Client: The target is a BON domain-containing protein from Planctomycetia: MDYSRVLEDTQGVTPGTVERVEAHVQRRLGGQVNDLRVVVRGEGLVLQGRTRTYHAKQLAQHAVMEITELPILANEIQV

The starting nanobody, numbered sequentially, is: QVQLVESGGGLVQPGGRLRLSCAASGFTSSKYYMQWYRQSPGTERELVAAIFSSVDFTDYGDSVKGRFTISRDNAKTTVYLEMNSLKPEDTATYYCSAEVNLKEYWGRGTQVTVSS

This is the structural model for those sequences.
């Protein structure tokens, strides 16, 4: 199944809502995450990007959880 | 079902003040992002102010910075817009919107008219 297409077909989810989540993560981490992407897949989220530390990867996930209760299906941020 | 009810609009003289309220019900999460938009006849809808329920973040449209203040009362699931130093250009229908778990909802709007 091609989960990348769910973003464009998901009812009620707009590009602006994803961008707000991404902006919040960047505000919390002060640039510790590069190329951050929040991808909607089904009823949950996948996080992508790059960090220098596992701590920053973990902080990114917690930052997302601060503003949404959608489940985080996978944290694909590379360390 | 999600409902957003705006109130507090009315007629006020230039330089006056108003407080708008947006009372929400039916949210499935305590984490939400609420916004005020406004629209005058013949114009496009514009962002006025925004706030998260769960973190310390606010945002403002350039035309209202320094004059308007958004705030929240999470116990009442309500956001407020304090509007000071009102100008005729602020005349518009003001709409509340909310984003809850990436889904968007809108209220019916409340009219603000700034005129002598």
């Amino acid at each position: 199944m091609d989960y990348s297409r769910v973003l464009e077909d998901t009812q009620g989810v707009t590009p602006g809502t994803v961008e707000r989540v991404e902006a919040h993560v960047q505000r919390r981490l002060g640039g510790q995450v590069n190329d951050l992407r929040v991808v909607v897949r089904g009823e949950g989220l996948v996080l992508q990007g790059r960090t220098r530390t596992y701590h920053a990867k973990q902080l990114a996930q917690h930052a997302v959880m601060e503003i949404t209760e959608l489940p985080i299906l996978a944290n694909e941020i590379q360390v | 079902q999600v409902q957003l009810v705006e109130s507090g609009g009315g007629l006020v003289q230039p330089g006056g003040r108003l407080r708008l309220s947006c009372a929400a019900s039916g949210f499935t999460s305590s984490k939400y992002y609420m916004q005020w938009y406004r629209q005058s006849p013949g114009t496009e809808r514009e962002l006025v102010a925004a706030i998260f329920s769960s973190v310390d973040f606010t945002d403002y449209g350039d035309s209202v910075k320094g004059r308007f203040t958004i705030s929240r009362d999470n116990a009442k699931t309500t956001v407020y817009l304090e509007m000071n130093s009102l100008k005729p250009e602020d005349t518009a229908t003001y709409y509340c919107s909310a984003e809850v778990n990436l889904k968007e909802y809108w209220g019916r709007g409340t009219q603000v008219t700034v005129s002598s």

Where does it sit?

Consultant: Against the target's helices around Arg20 and Ile67, and its loops carrying Val13 and Glu69. Every structure and binding outcome here is a computed prediction, with no laboratory measurement behind it.

Client: Would the nanobody be preferred with asparagine in place of Ser54 and tyrosine in place of Lys103?

Consultant: No, the start is predicted to bind better. Ser54 hydrogen-bonds to the target's Glu66 backbone, while Lys103 grazes target Gly12. The variant has no reliable pose to explain the loss.

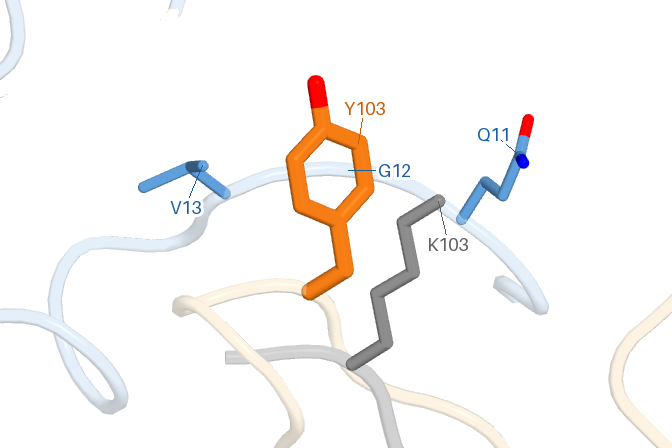
Tyrosine in place of Lys103 near target Gln11, Gly12 and Val13, with the old side chain gray, the new orange and the target blue. In every panel, a dashed line is a polar contact in that particular model; the description keeps to bonds found in a majority of the models.

Client: True or false: proline in place of Glu99 and glycine in place of Asn101 would outperform the start.

Consultant: False, predicted binding is far worse. Glu99 forms a salt bridge with target Arg20, and Asn101 hydrogen-bonds to target Thr68 and Glu69. Neither replacement offers such side-chain chemistry, which may be why the variant cannot be placed confidently.

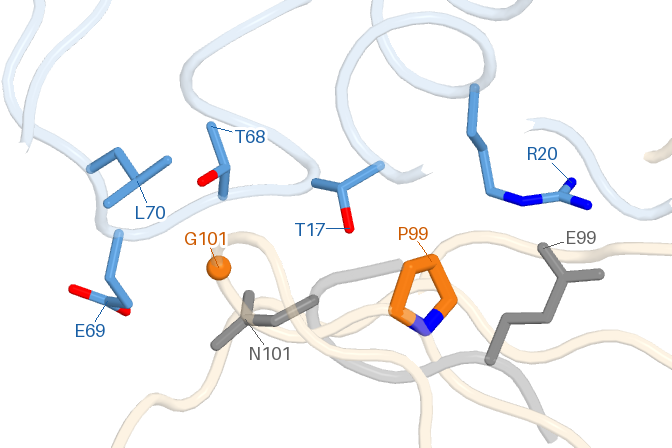
Proline in place of Glu99 and glycine in place of Asn101, with target Arg20, Thr68 and Glu69.

Client: Is binding gained or reduced with valine in place of Tyr33 and tyrosine in place of Lys103?

Consultant: Greatly reduced, in the prediction. Tyr33 lies against target Arg20, and valine may be too short to reach it. With two substitutions and an uncertain pose, neither can take the blame alone.

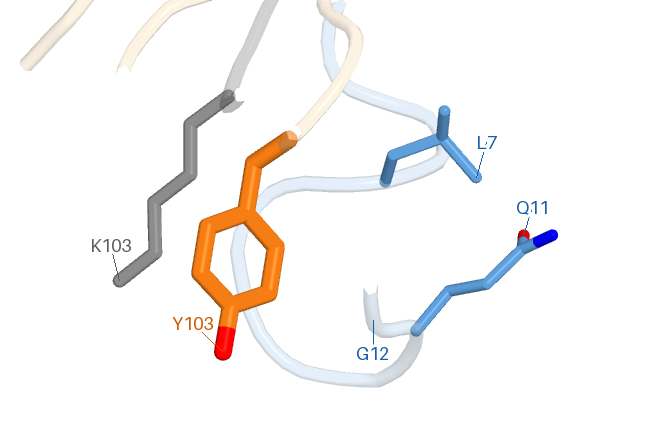
Tyrosine in place of Lys103, near target Leu7, Gln11 and Gly12.

Client: Would tyrosine in place of Ser29 and tryptophan in place of Phe52 be preferred?

Consultant: Yes, predicted binding improves, making this the incumbent, the design the next step builds on. Tyr29 touches target Glu69 without serine's hydrogen bond, but binder Ser30 supplies one. The larger ring at 52 keeps target Ile67 and reaches Arg20, which also gains a hydrogen bond from binder Tyr37. Either substitution could be responsible.

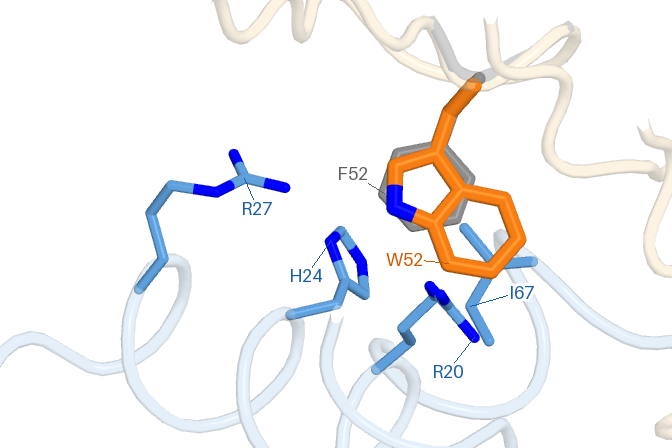
Tryptophan in place of Phe52 near target Arg20 and Ile67, with the old binder overlaid on the new pose.

Client: True or false: threonine in place of Ser54 and aspartate in place of Glu99 would outperform the incumbent.

Consultant: False, they roughly tie in predicted binding, so neither is kept. The bonds to target Glu66 and Arg20 survive. The pose shifts, adding backbone hydrogen bonds to target Thr14 but losing the bond from binder Tyr37.

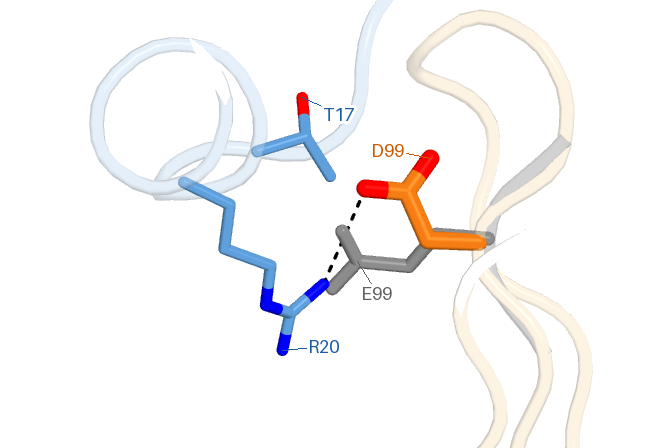
Aspartate in place of Glu99 near target Thr17 and Arg20, with the old binder overlaid on the new pose.

Client: Is binding gained or reduced with proline in place of Asp56?

Consultant: Reduced, as modelled. Asp56 only brushes target Arg27, and proline makes no lasting contact. The shifted pose actually adds contacts elsewhere, so they don't explain the loss.

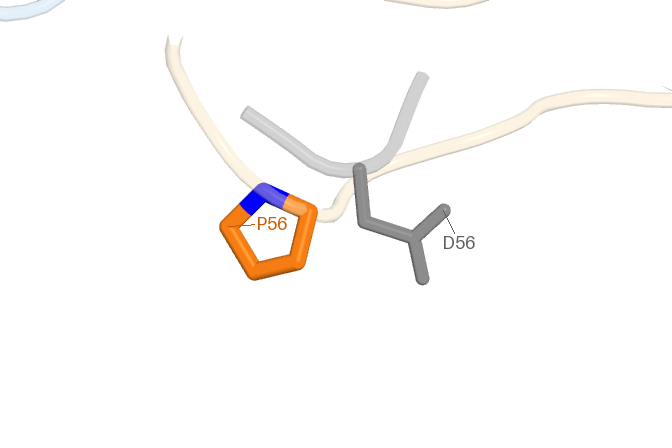
Proline in place of Asp56, with no target residue close enough to draw.

Client: Would tyrosines in place of Lys31 and Phe57 be preferred?

Consultant: No, the incumbent is expected to bind better. Both rings keep the earlier packing, but lysine's hydrogen bond to the target's Met65 backbone disappears, as does binder Ser30's to target Glu69. Those losses may account for it.

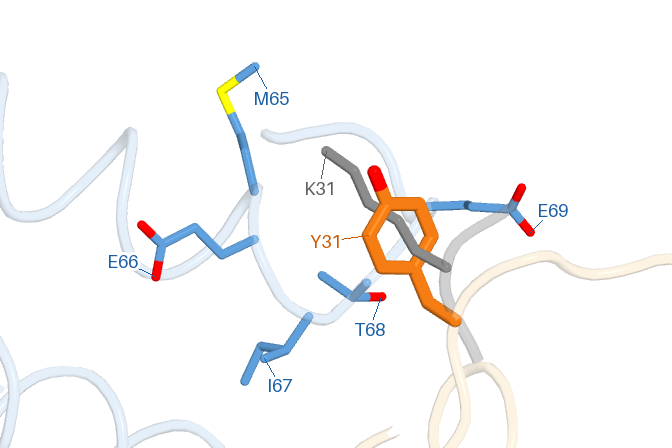
Tyrosine in place of Lys31, beside target Met65 through Glu69.

Client: True or false: isoleucine in place of Lys31 and lysine in place of Ser54 would do better.

Consultant: False, they fall far behind in predicted binding, with no dependable pose. Both original side chains hydrogen-bond to the target's backbone. Isoleucine cannot, and lysine may be too long for serine's spot.

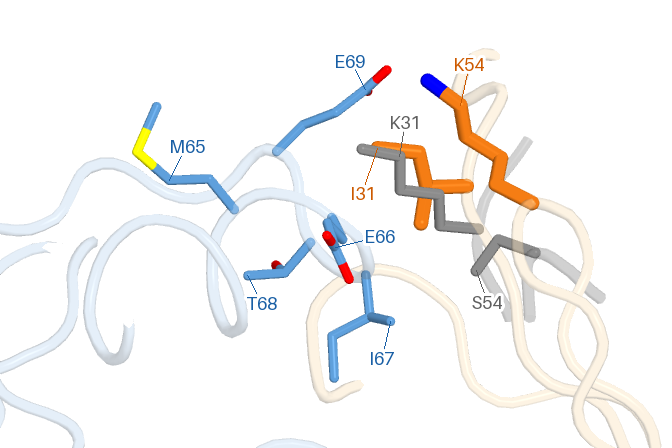
Isoleucine in place of Lys31 and lysine in place of Ser54, beside target Met65 through Glu69.

Client: Is binding gained or reduced with leucine in place of Tyr33?

Consultant: Predicted binding drops sharply. Tyrosine rests against target Arg20, whereas leucine hardly reaches it. An aromatic face probably suits arginine's flat, charged end better.

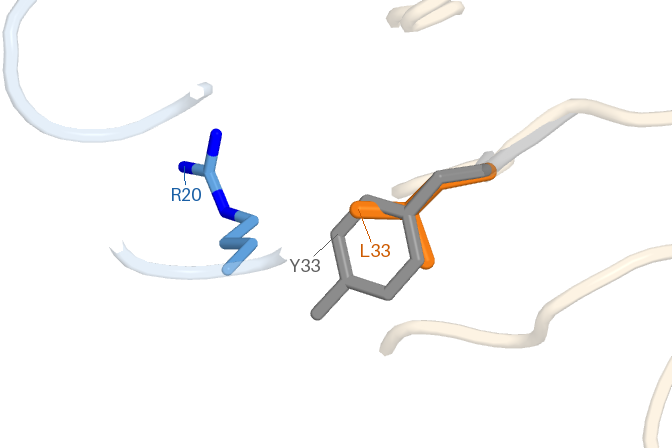
Leucine in place of Tyr33 near target Arg20, with the old binder overlaid on the new pose.

Client: Would leucine in place of Tyr29 and methionine in place of Phe57 be preferred?

Consultant: No, the incumbent's computed binding is far better. This step removes rings lying against target Glu69 and Arg27, but without a trustworthy pose the cause stays unclear.

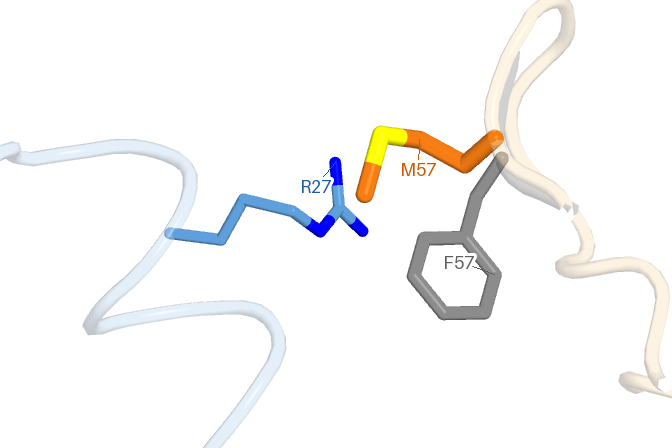
Methionine in place of Phe57 near target Arg27, with the variant overlaid on the earlier pose.

Client: True or false: aspartate in place of Glu99, alone, would outperform the incumbent.

Consultant: True, by prediction, and it is kept. The shorter acid retains the salt bridge to target Arg20, and the shifted pose lets the backbones of binder Leu102 and Glu104 hydrogen-bond to target Thr14. Threonine at binder position 54 apparently cancels this benefit in the earlier pairing.

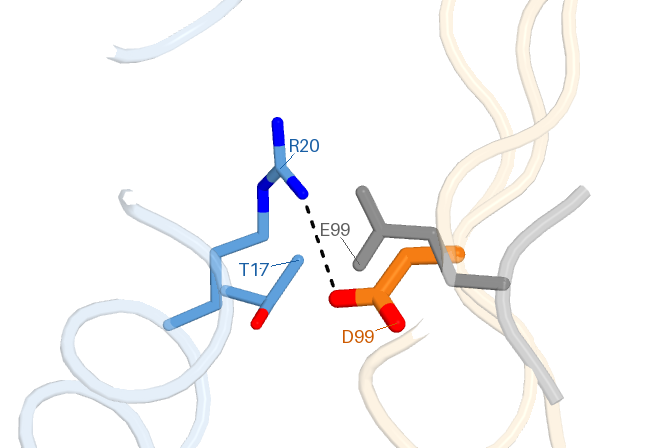
Aspartate in place of Glu99, near target Thr17 and Arg20.

Client: Is binding gained or reduced with phenylalanine in place of Tyr29 and threonine in place of Ser54?

Consultant: Much reduced, as computed, and the pose is unresolved. One substitution removes a hydroxyl from the ring touching target Glu69; the other adds a methyl near target Glu66. Crowding there is plausible but unproven.

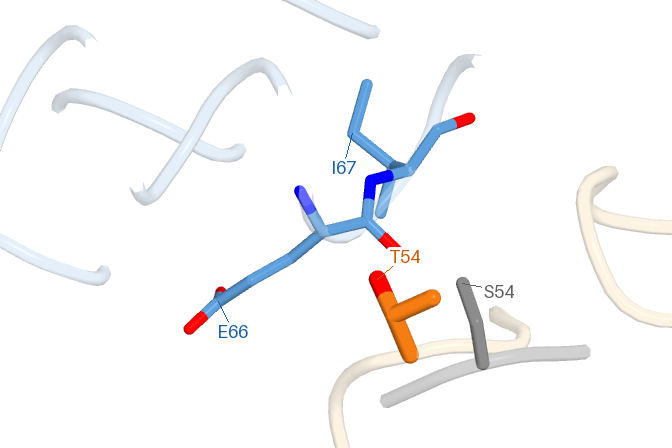
Threonine in place of Ser54 near target Glu66 and Ile67, with the variant overlaid on the earlier pose.

Client: Would leucine in place of Asn101 be preferred?

Consultant: Yes, it is predicted to bind better and carries forward. It gives up hydrogen bonds to target Thr68 and Glu69 and nestles against Glu69 and Leu70. Nonpolar packing seems worth more here, perhaps because burying an amide means stripping away its water.

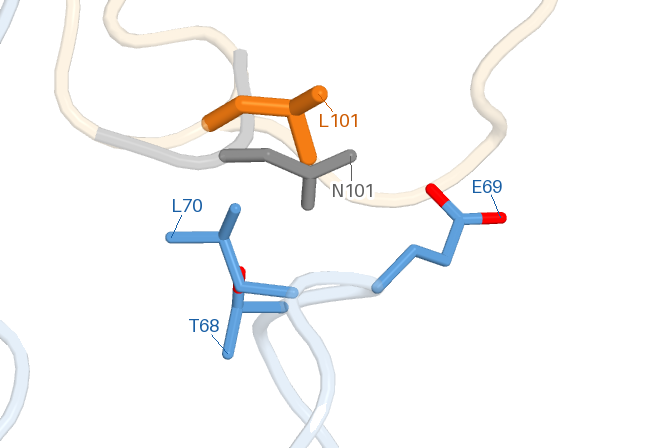
Leucine in place of Asn101, beside target Thr68, Glu69 and Leu70.

Client: True or false: leucine in place of Tyr33 would improve this newer incumbent.

Consultant: False, modelled binding is again far worse. Leucine now does contact target Arg20, but the pose shifts and the backbone bonds to target Thr14 vanish. The ring may help position the whole nanobody.

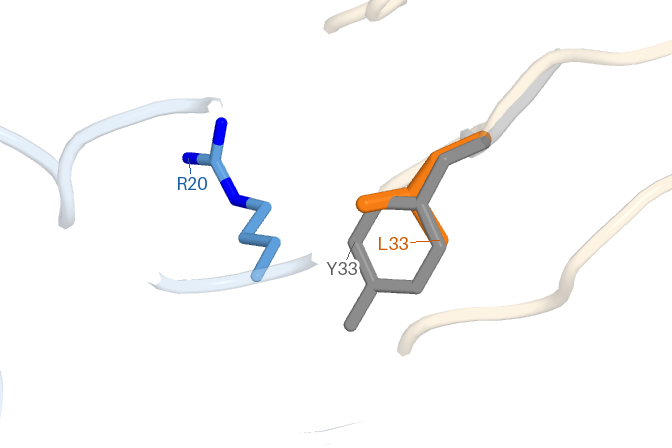
Leucine in place of Tyr33 near target Arg20, with the old binder overlaid on the new pose.

Client: Is binding gained or reduced with aspartate in place of Leu101?

Consultant: Heavily reduced, in the prediction. Aspartate recovers asparagine's hydrogen bonds, yet binder backbone bonds to target Glu69 and Thr14 are lost. A negative charge probably sits poorly beside the target's acidic Glu69 and nonpolar Leu70.

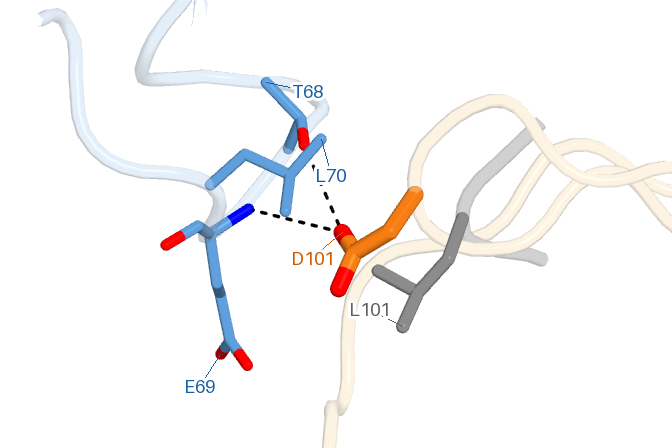
Aspartate in place of Leu101, beside target Thr68, Glu69 and Leu70.

Client: Would serine in place of Tyr29 and glutamine in place of Glu104 be preferred?

Consultant: Yes, expected binding improves, and both are kept. Ser29 regains its hydrogen bond to target Glu69. Gln104 trades a salt bridge with target Arg20 for a hydrogen bond, still holding Thr14. Binder Asp59 also gains a salt bridge to target Arg27. The two substitutions' effects cannot be separated.

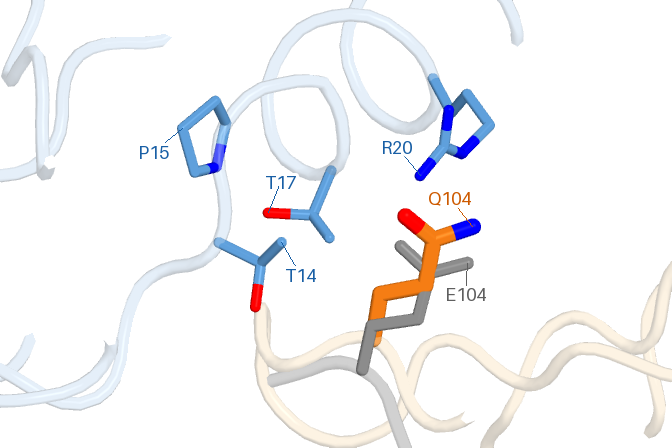
Glutamine in place of Glu104, near target Thr14, Pro15, Thr17 and Arg20.

Client: True or false: isoleucine in place of Trp52 would outperform the incumbent.

Consultant: False, it is predicted to underperform badly. Tryptophan spans target Arg20, Val21, His24 and Ile67, while isoleucine reaches only the last two. Being hydrophobic is apparently insufficient without that breadth.

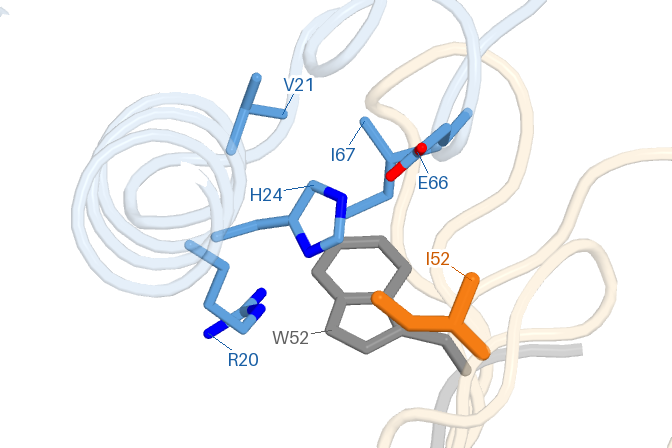
Isoleucine in place of Trp52, near target Arg20, Val21, His24 and Ile67.

Client: Is binding gained or reduced with glutamate in place of Trp52 and proline in place of Leu102?

Consultant: Greatly reduced, as modelled. Glutamate pairs with target Arg20 but abandons Val21 and His24. Proline, which lacks a backbone NH, gains a bond to target Val13 but loses those to Thr14 and Thr17. Either loss could matter.

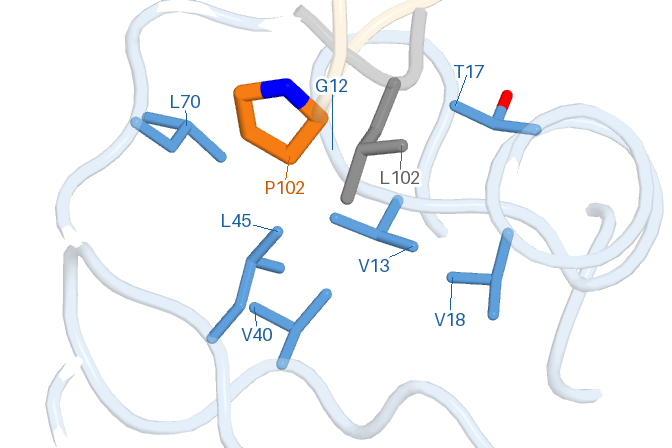
Proline in place of Leu102, near target Val13, Thr17, Val18 and Leu70.

Client: Which design comes out best overall?

Consultant: The incumbent with Trp52, Asp99, Leu101 and Gln104, and serine back at 29. It has a confidently modelled interface and is predicted to bind far better than the start: QVQLVESGGGLVQPGGRLRLSCAASGFTSSKYYMQWYRQSPGTERELVAAIWSSVDFTDYGDSVKGRFTISRDNAKTTVYLEMNSLKPEDTATYYCSADVLLKQYWGRGTQVTVSS

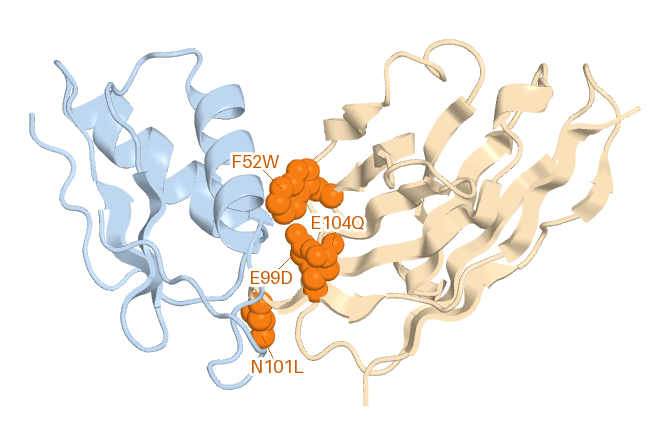
The final complex, with the target pale blue, the binder pale orange and side chains differing from the start as orange spheres.

Client: So what does this target want from a binder?

Consultant: The predictions favor surrounding target Arg20 with tyrosine at binder position 33, a broad ring at 52 and a short acid at 99. They favor leucines at 101 and 102 against target Leu70, and backbone bonds from 102 and 104 to target Thr14. Binder Lys31 and Ser54 seem worth keeping for their hydrogen bonds to the target's backbone, though that evidence comes from paired substitutions. They disfavor smaller, nonaromatic side chains at 33 or 52, an acid at 101 and proline at 56.